User: The target is an acyl carrier protein from Streptomyces: MPGTTGQRTESRQAALQDWLTTEIAQLLGTEPQDIDRSAAFGEYGLESISGLTLAAAIEDHLGIEVDPTVVWDHPSIDALATHLIEAQAATS

The starting design is a 91-residue minibinder: SREARKAILRGQIAPLRKEGRKIRQKIRVWLPKLAELEQERADLEANGRFGDPAVNTAIATVKAIIDSLRAEYMPLKAKREALERKLNALN

Backbone model:
């Protein structure tokens, strides 16, 4: 179903930010509302193996391939979500 | 021509992507095995068994395998990205 590209992108980005926040909260053993989406993952101690686990979860969730290092290449929820929206558009 | 140079770069990039995909799939095989071992350690600790040497050794072994796969991946990524920068510069 067609919508304006800008509106669909904003809705997808918000949903993706929400999903990433939930996944990261689960990996850290904390609540989603305690996650600062603009903070670098290293600031709140996301372990390197957890970043690999998140990258695999992203591939499964979005149906795209990403580098295993994607979490550190784009090291906040906001930066990662922006990159993933761009990656989805390139894959289509 | 510019299009011929792009084609050469794409031909160099494609096999690096193929090799990287193989490594990525191997990492994806080991991640749930690590998660199972970490759950086993947590279960032992809930039953009062701390510092179990067998489970700790298994966890360290799987982490080392994953780290070795990451180390194998990184030079492929670096070479691919350098070629991608050259390809993008032709646009």
């Amino acid at each position: 179903m067609p919508g304006t590209t800008g509106q669909r992108t904003e809705s997808r980005q918000a949903a993706l930010q929400d999903w990433l926040t939930t996944e990261i909260a689960q990996l850290l053993g904390t609540e989603p509302q305690d996650i600062d989406r603009s903070a670098a993952f290293g600031e709140y101690g996301l372990e390197s193996i957890s970043g690999l686990t998140l990258a695999a979860a992203i591939e499964d969730h979005l149906g795209i391939e990403v580098d295993p290092t994607v979490v550190w290449d784009h090291p906040s929820i906001d930066a990662l979500a922006t990159h993933l929206i761009e990656a989805q558009a390139a894959t289509s | 021509s510019r299009e011929a140079r792009k084609a050469i770069l794409r031909g160099q990039i494609a096999p690096l992507r193929k090799e990287g995909r193989k490594i990525r799939q191997k990492i994806r095989v080991w991640l749930p095995k690590l998660a199972e071992l970490e759950q086993e350690r947590a279960d032992l600790e809930a039953n009062g068994r701390f510092g179990d040497p067998a489970v700790n050794t298994a966890i360290a072994t799987v982490k080392a395998i994953i780290d070795s796969l990451r180390a194998e991946y990184m030079p492929l990524k670096a070479k691919r990205e350098a070629l991608e920068r050259k390809l993008n510069a032709l646009n």

How does it sit on the target?

Reply: Every structure and binding outcome here is a prediction, with nothing measured. Two binder helices form the interface. The binder's L31, L34, I66 and R70 cover the target's hydrophobic I49 and L52, while its R24, I27 and Y73 meet target P68. Binder R24, R28, K77 and R80 form salt bridges across the target's acidic E59, D60, E65, D67 and D73. Each round is compared with the reference, the best design so far.

User: What does Y73W do in the binder's second helix?

Reply: Predicted binding is reduced. Tryptophan still lies against target D67 and P68, but tyrosine's hydrogen bond to D67 is gone. The larger ring may fit this loop less well.

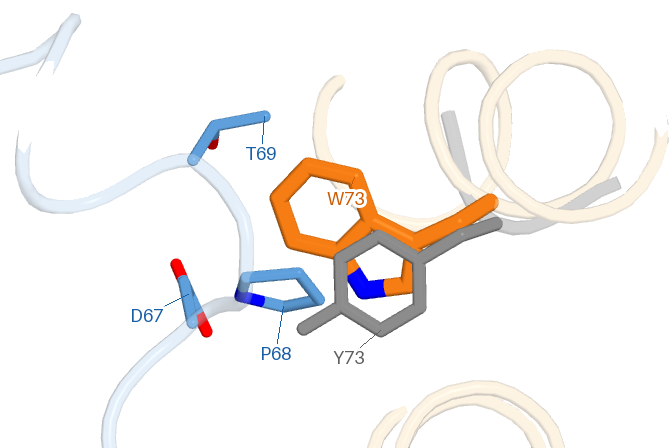
Y73W beside target D67, P68 and T69, with the old side chain gray, the new one orange and target residues blue. These views use one predicted model apiece and draw its polar contacts as dashes; the text follows the consensus of the predictions, so the two can differ.

User: And Y73E?

Reply: The predicted effect is strongly negative. The variant has no reliable pose. Glutamate removes the ring that covered target P68 and would probably be repelled by target D67.

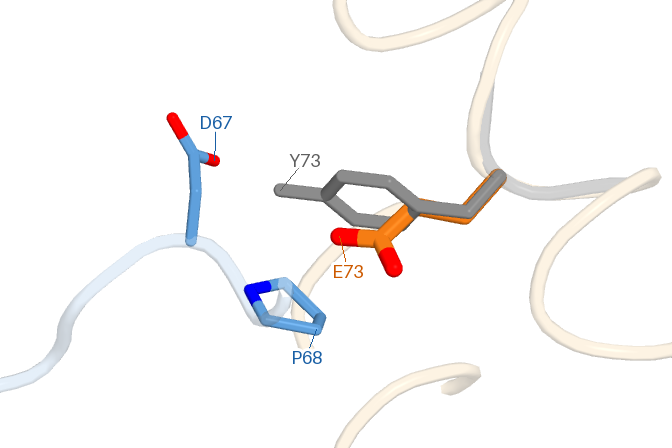
Y73E laid onto the reference pose, with target D67 and P68.

User: What about K77Q, one turn along?

Reply: The modelled interaction gets much weaker. The binder can no longer be placed with confidence. Neutral glutamine cannot replace lysine's salt bridge to target D73, which may be part of the reason.

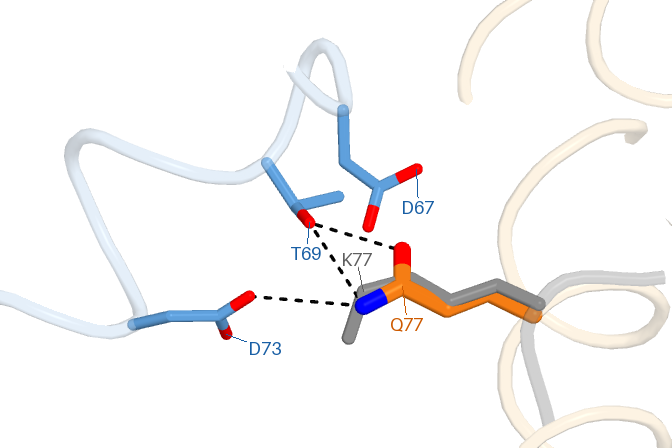
K77Q with target D67, T69 and D73.

User: How does the binder's R49H fare?

Reply: Predicted binding is essentially unchanged. Neither side chain at this loop position stays in contact with the target.

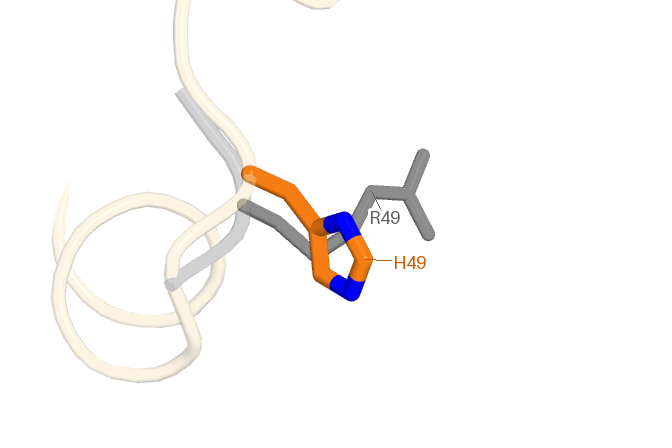
R49H, with no target residue near enough to draw.

User: What happens with R28F, in the first helix?

Reply: Predicted binding is sharply reduced. Arginine pairs with target E59 and D60 and hydrogen-bonds to the A56 backbone. Phenylalanine only rests against target A55, A56, E59 and P68. Even with added packing from binder I27 and M74, that apparently cannot replace the polar bonds.

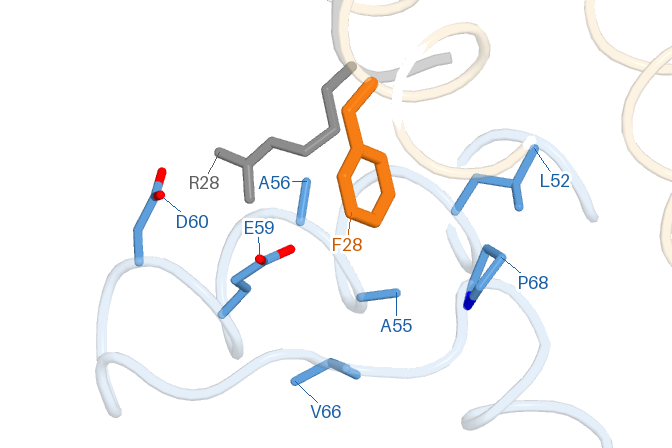
R28F with target A55, A56, E59, D60 and P68.

User: And I66Y, in the second?

Reply: This substitution has a large negative predicted effect. Tyrosine keeps isoleucine's contact with target I49 and adds L52, while binder L31 reaches target T53. These gains do not explain the result, though the ring may be too bulky here.

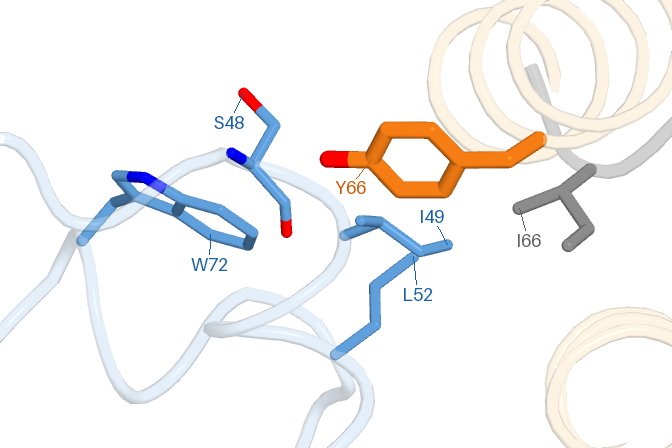
I66Y with target S48, I49, L52 and W72.

User: What does R28L give?

Reply: A far weaker modelled interaction. No dependable pose emerges. Like phenylalanine, leucine offers no charge to target E59 and D60, suggesting that hydrophobic packing is not enough at this position.

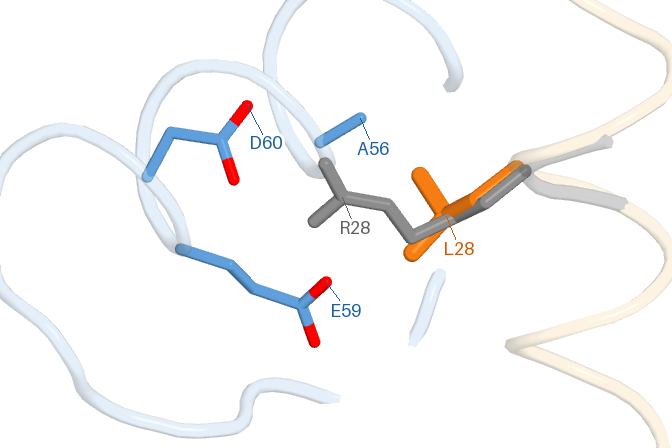
R28L laid onto the reference pose, with target A56, E59 and D60.

User: How about K77L?

Reply: The predicted effect is negative, so the start remains the reference. Leucine still touches target D67, and both it and binder M74 reach target T69. The salt bridge to target D73 disappears, which probably outweighs the extra packing.

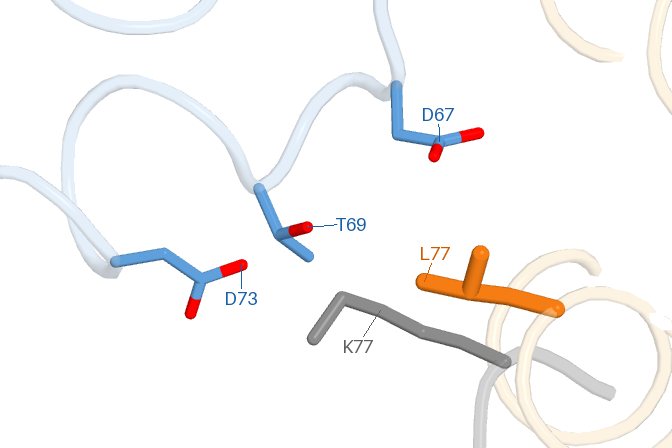
K77L with target D67, T69 and D73.

User: And Y73F?

Reply: Predicted binding is improved, and this becomes the reference. Without the hydroxyl, the ring loses its hydrogen bond to target D67 but lies against T69 as well as D67 and P68. Ring fit seems to matter more than that bond.

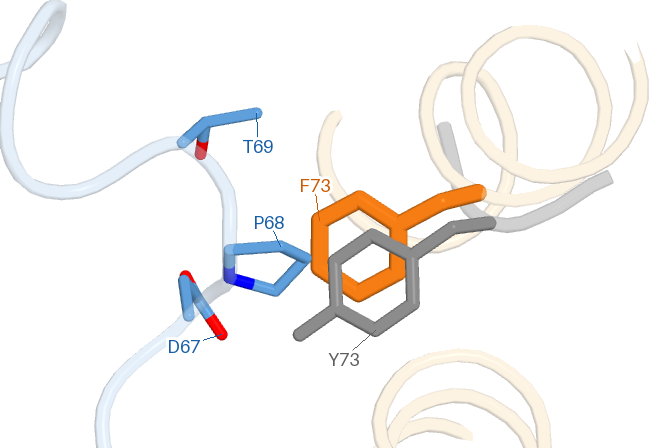
Y73F with target D67, P68 and T69.

User: What does R70M do on that background?

Reply: The modelled interaction gets stronger, so R70M is carried forward with Y73F. In this second-helix position arginine touches target L52, whereas methionine spans L52 and P68. A flexible, nonpolar chain plausibly suits these hydrophobic neighbours. Binder R21 also gains a salt bridge to target E65, and binder M74 meets target T69.

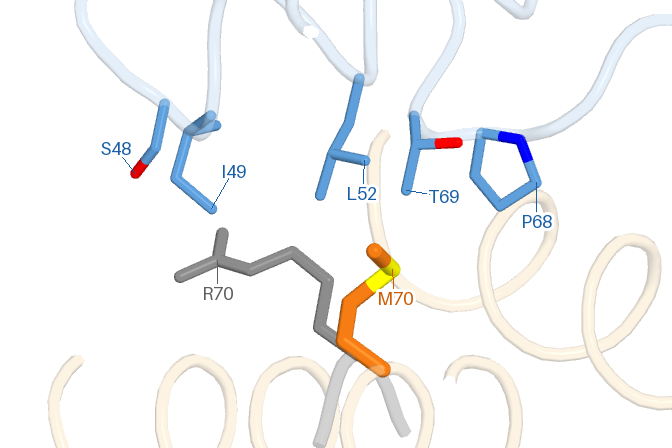
R70M with target I49, L52, P68 and T69.

User: And M70K at the same position?

Reply: Predicted binding is reduced. Lysine hydrogen-bonds to target S48 but gives up the packing on L52 and P68, and binder R21 loses its salt bridge to target E65. This supports a preference for a nonpolar side chain here.

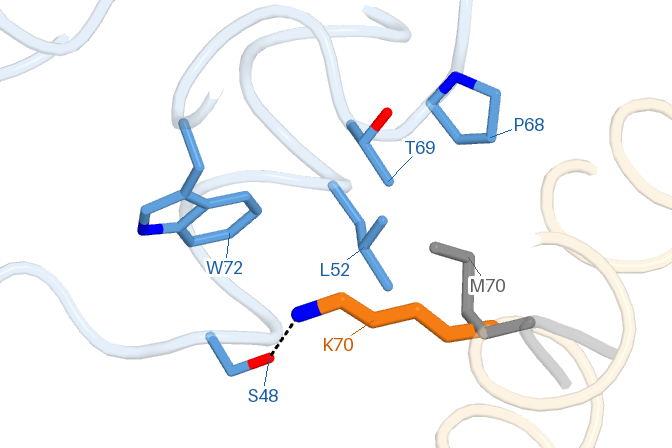
M70K with target S48, L52 and P68.

User: What about I27W, in the first helix?

Reply: The predicted effect is strongly negative. Tryptophan keeps the contact with target P68 and adds L52, and binder R24 gains a hydrogen bond to the target's V66 backbone. However, binder M70 shifts from target P68 to T69, and binder M74 loses T69. The large ring may crowd out its neighbours' packing.

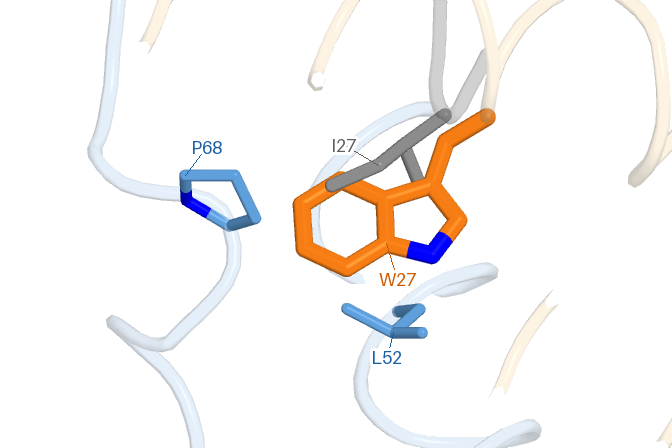
I27W with target L52 and P68.

User: How does R80E do?

Reply: The modelled interaction gets weaker. Arginine reaches from the second helix to pair with target D67, while glutamate makes no lasting contact. Binder K77 picks up a bridge to D67, and binder E81 no longer sits near that acid, but this seems insufficient compensation. Binder R21 also loses its bridge to target E65.

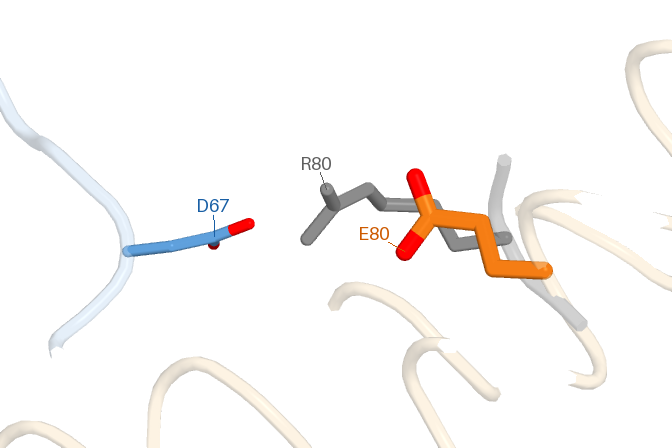
R80E with target D67.

User: And K77R?

Reply: Its predicted effect is negative. Arginine keeps the salt bridge to target D73 and the contact with T69, adding a hydrogen bond there, but loses lysine's packing against D67. Side-chain shape apparently matters alongside charge.

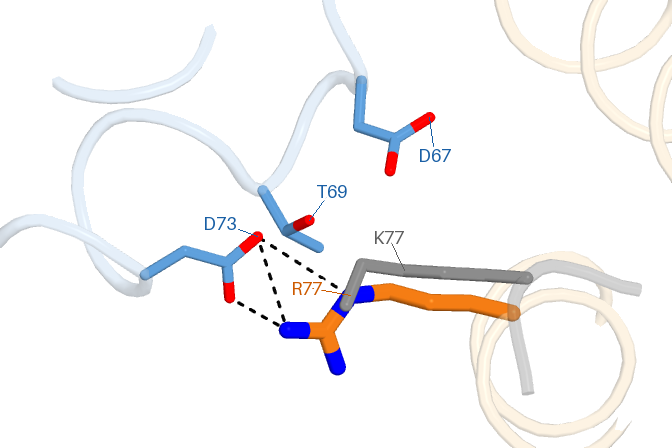
K77R with target D67, T69 and D73.

User: What happens in the round with R28Y?

Reply: Predicted binding is reduced. Tyrosine lies against target A56 and E59 without arginine's salt bridges to E59 and D60. As with the other uncharged replacements, losing that pairing is the likely cost.

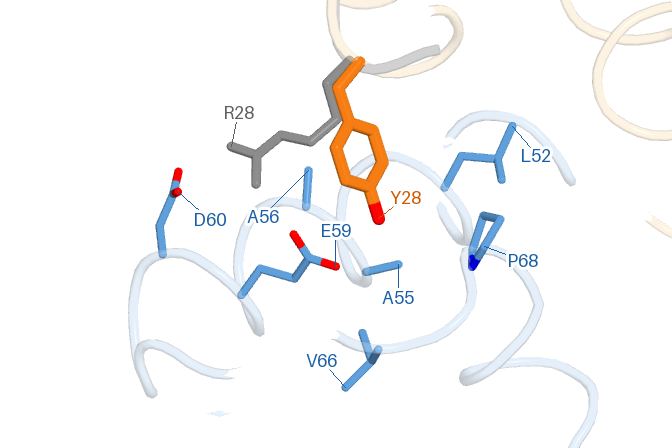
R28Y with target A56, E59 and D60.

User: And R21K, earlier in that helix?

Reply: The predicted effect is neutral, and the reference keeps R21. Both side chains touch target E65 and form a salt bridge with it, so either positive charge seems to serve.

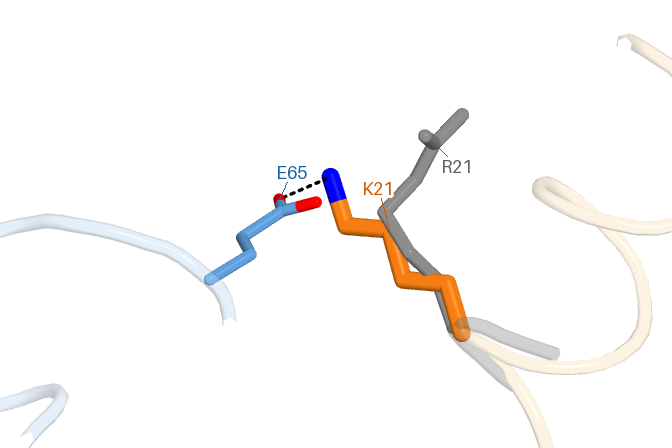
R21K with target E65.

User: What does R24F do?

Reply: The predicted effect is positive, and R24F joins the reference. Arginine's salt bridges to target E59 and E65 give way to a ring lying across A55, A56, E59, D67 and P68, between the target's helix and loop. Binder I27 loses its contact with P68. Meanwhile, binder R21 gains a salt bridge to target E59 and a hydrogen bond to the V66 backbone, which may make the lost charge affordable.

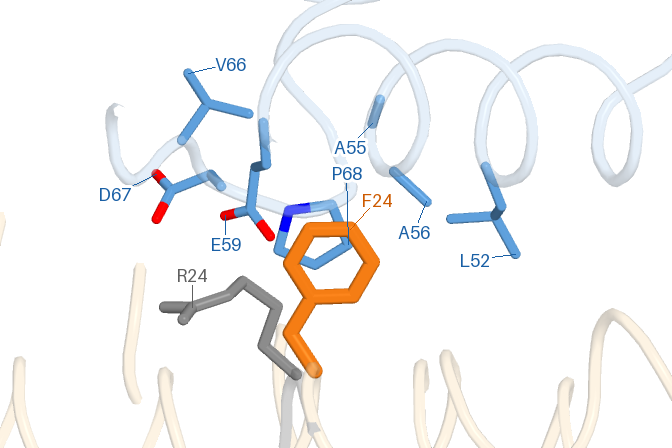
R24F with target A55, A56, E59, D67 and P68.

User: How about I66L?

Reply: The modelled interaction stays about the same, so I66 is retained. Leucine touches target I49 as isoleucine does, and binder I27 regains target P68. These similarly sized aliphatic side chains appear interchangeable.

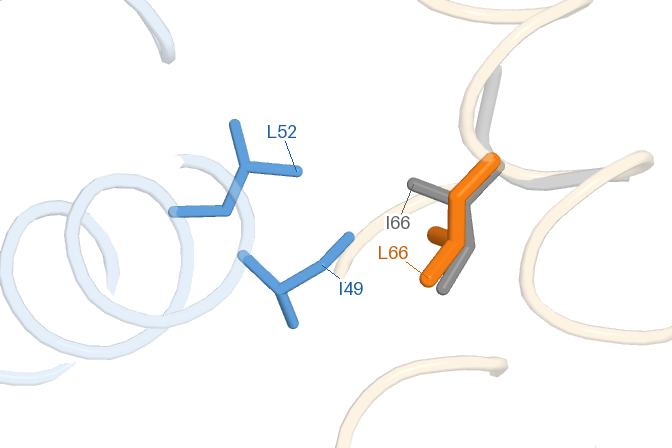
I66L with target I49 and L52.

User: And F73Y on this reference?

Reply: Predicted binding is about unchanged, and F73 stays. Tyrosine restores the hydrogen bond to target D67 and keeps P68, but loses packing against D67 and T69. Binder K63 also reaches target I49. Phenylalanine's earlier advantage therefore seems to depend on the surrounding residues.

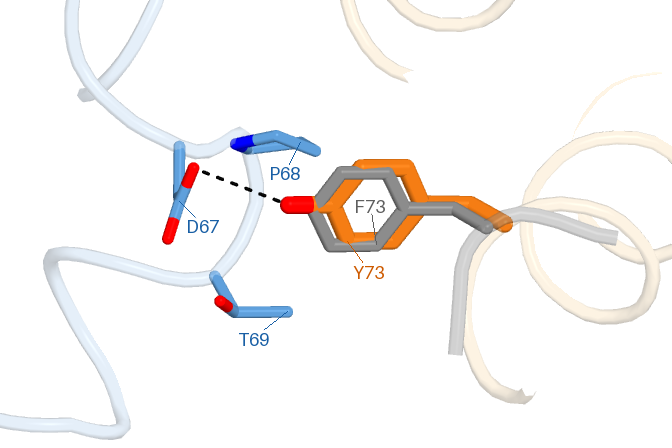
F73Y with target D67, P68 and T69.

User: Which design is best overall?

Reply: The one carrying R24F/R70M/Y73F, with a confidently modelled interface and predicted binding greatly improved over the start. Its sequence is: SREARKAILRGQIAPLRKEGRKIFQKIRVWLPKLAELEQERADLEANGRFGDPAVNTAIATVKAIIDSLMAEFMPLKAKREALERKLNALN

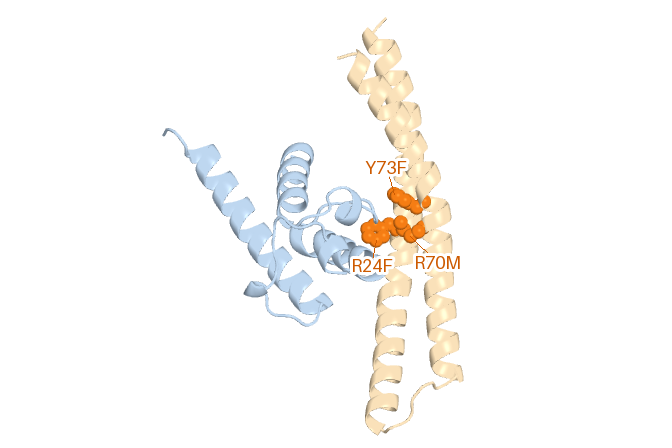
The whole final complex, with the target pale blue, the binder pale orange and the R24F/R70M/Y73F side chains as orange spheres.

User: What does this target want from a binder?

Reply: The predictions favor a hydrophobic centre bordered by positive charge. In the centre, binder F24 spans target A55, A56 and P68, and a flexible, nonpolar M70 links target L52 and P68. Phenylalanine at binder position 73, or tyrosine in the final setting, covers the target loop around P68. Binder L31, L34 and an isoleucine or leucine at 66 cover target L52 and I49, while binder M74 meets target T69.

Around that centre, they favor binder R28 against target E59 and D60, binder K77 against target D73, binder R80 against target D67, and a positive side chain at binder position 21 near target E65.

They disfavor removing the charge at binder positions 28 or 77, swapping K77 for arginine, and placing lysine at 70 or glutamate at 73 or 80. Oversized rings are also best avoided: tryptophan at binder positions 27 or 73 and tyrosine at 66 all reduce predicted binding, even where they touch more of the target.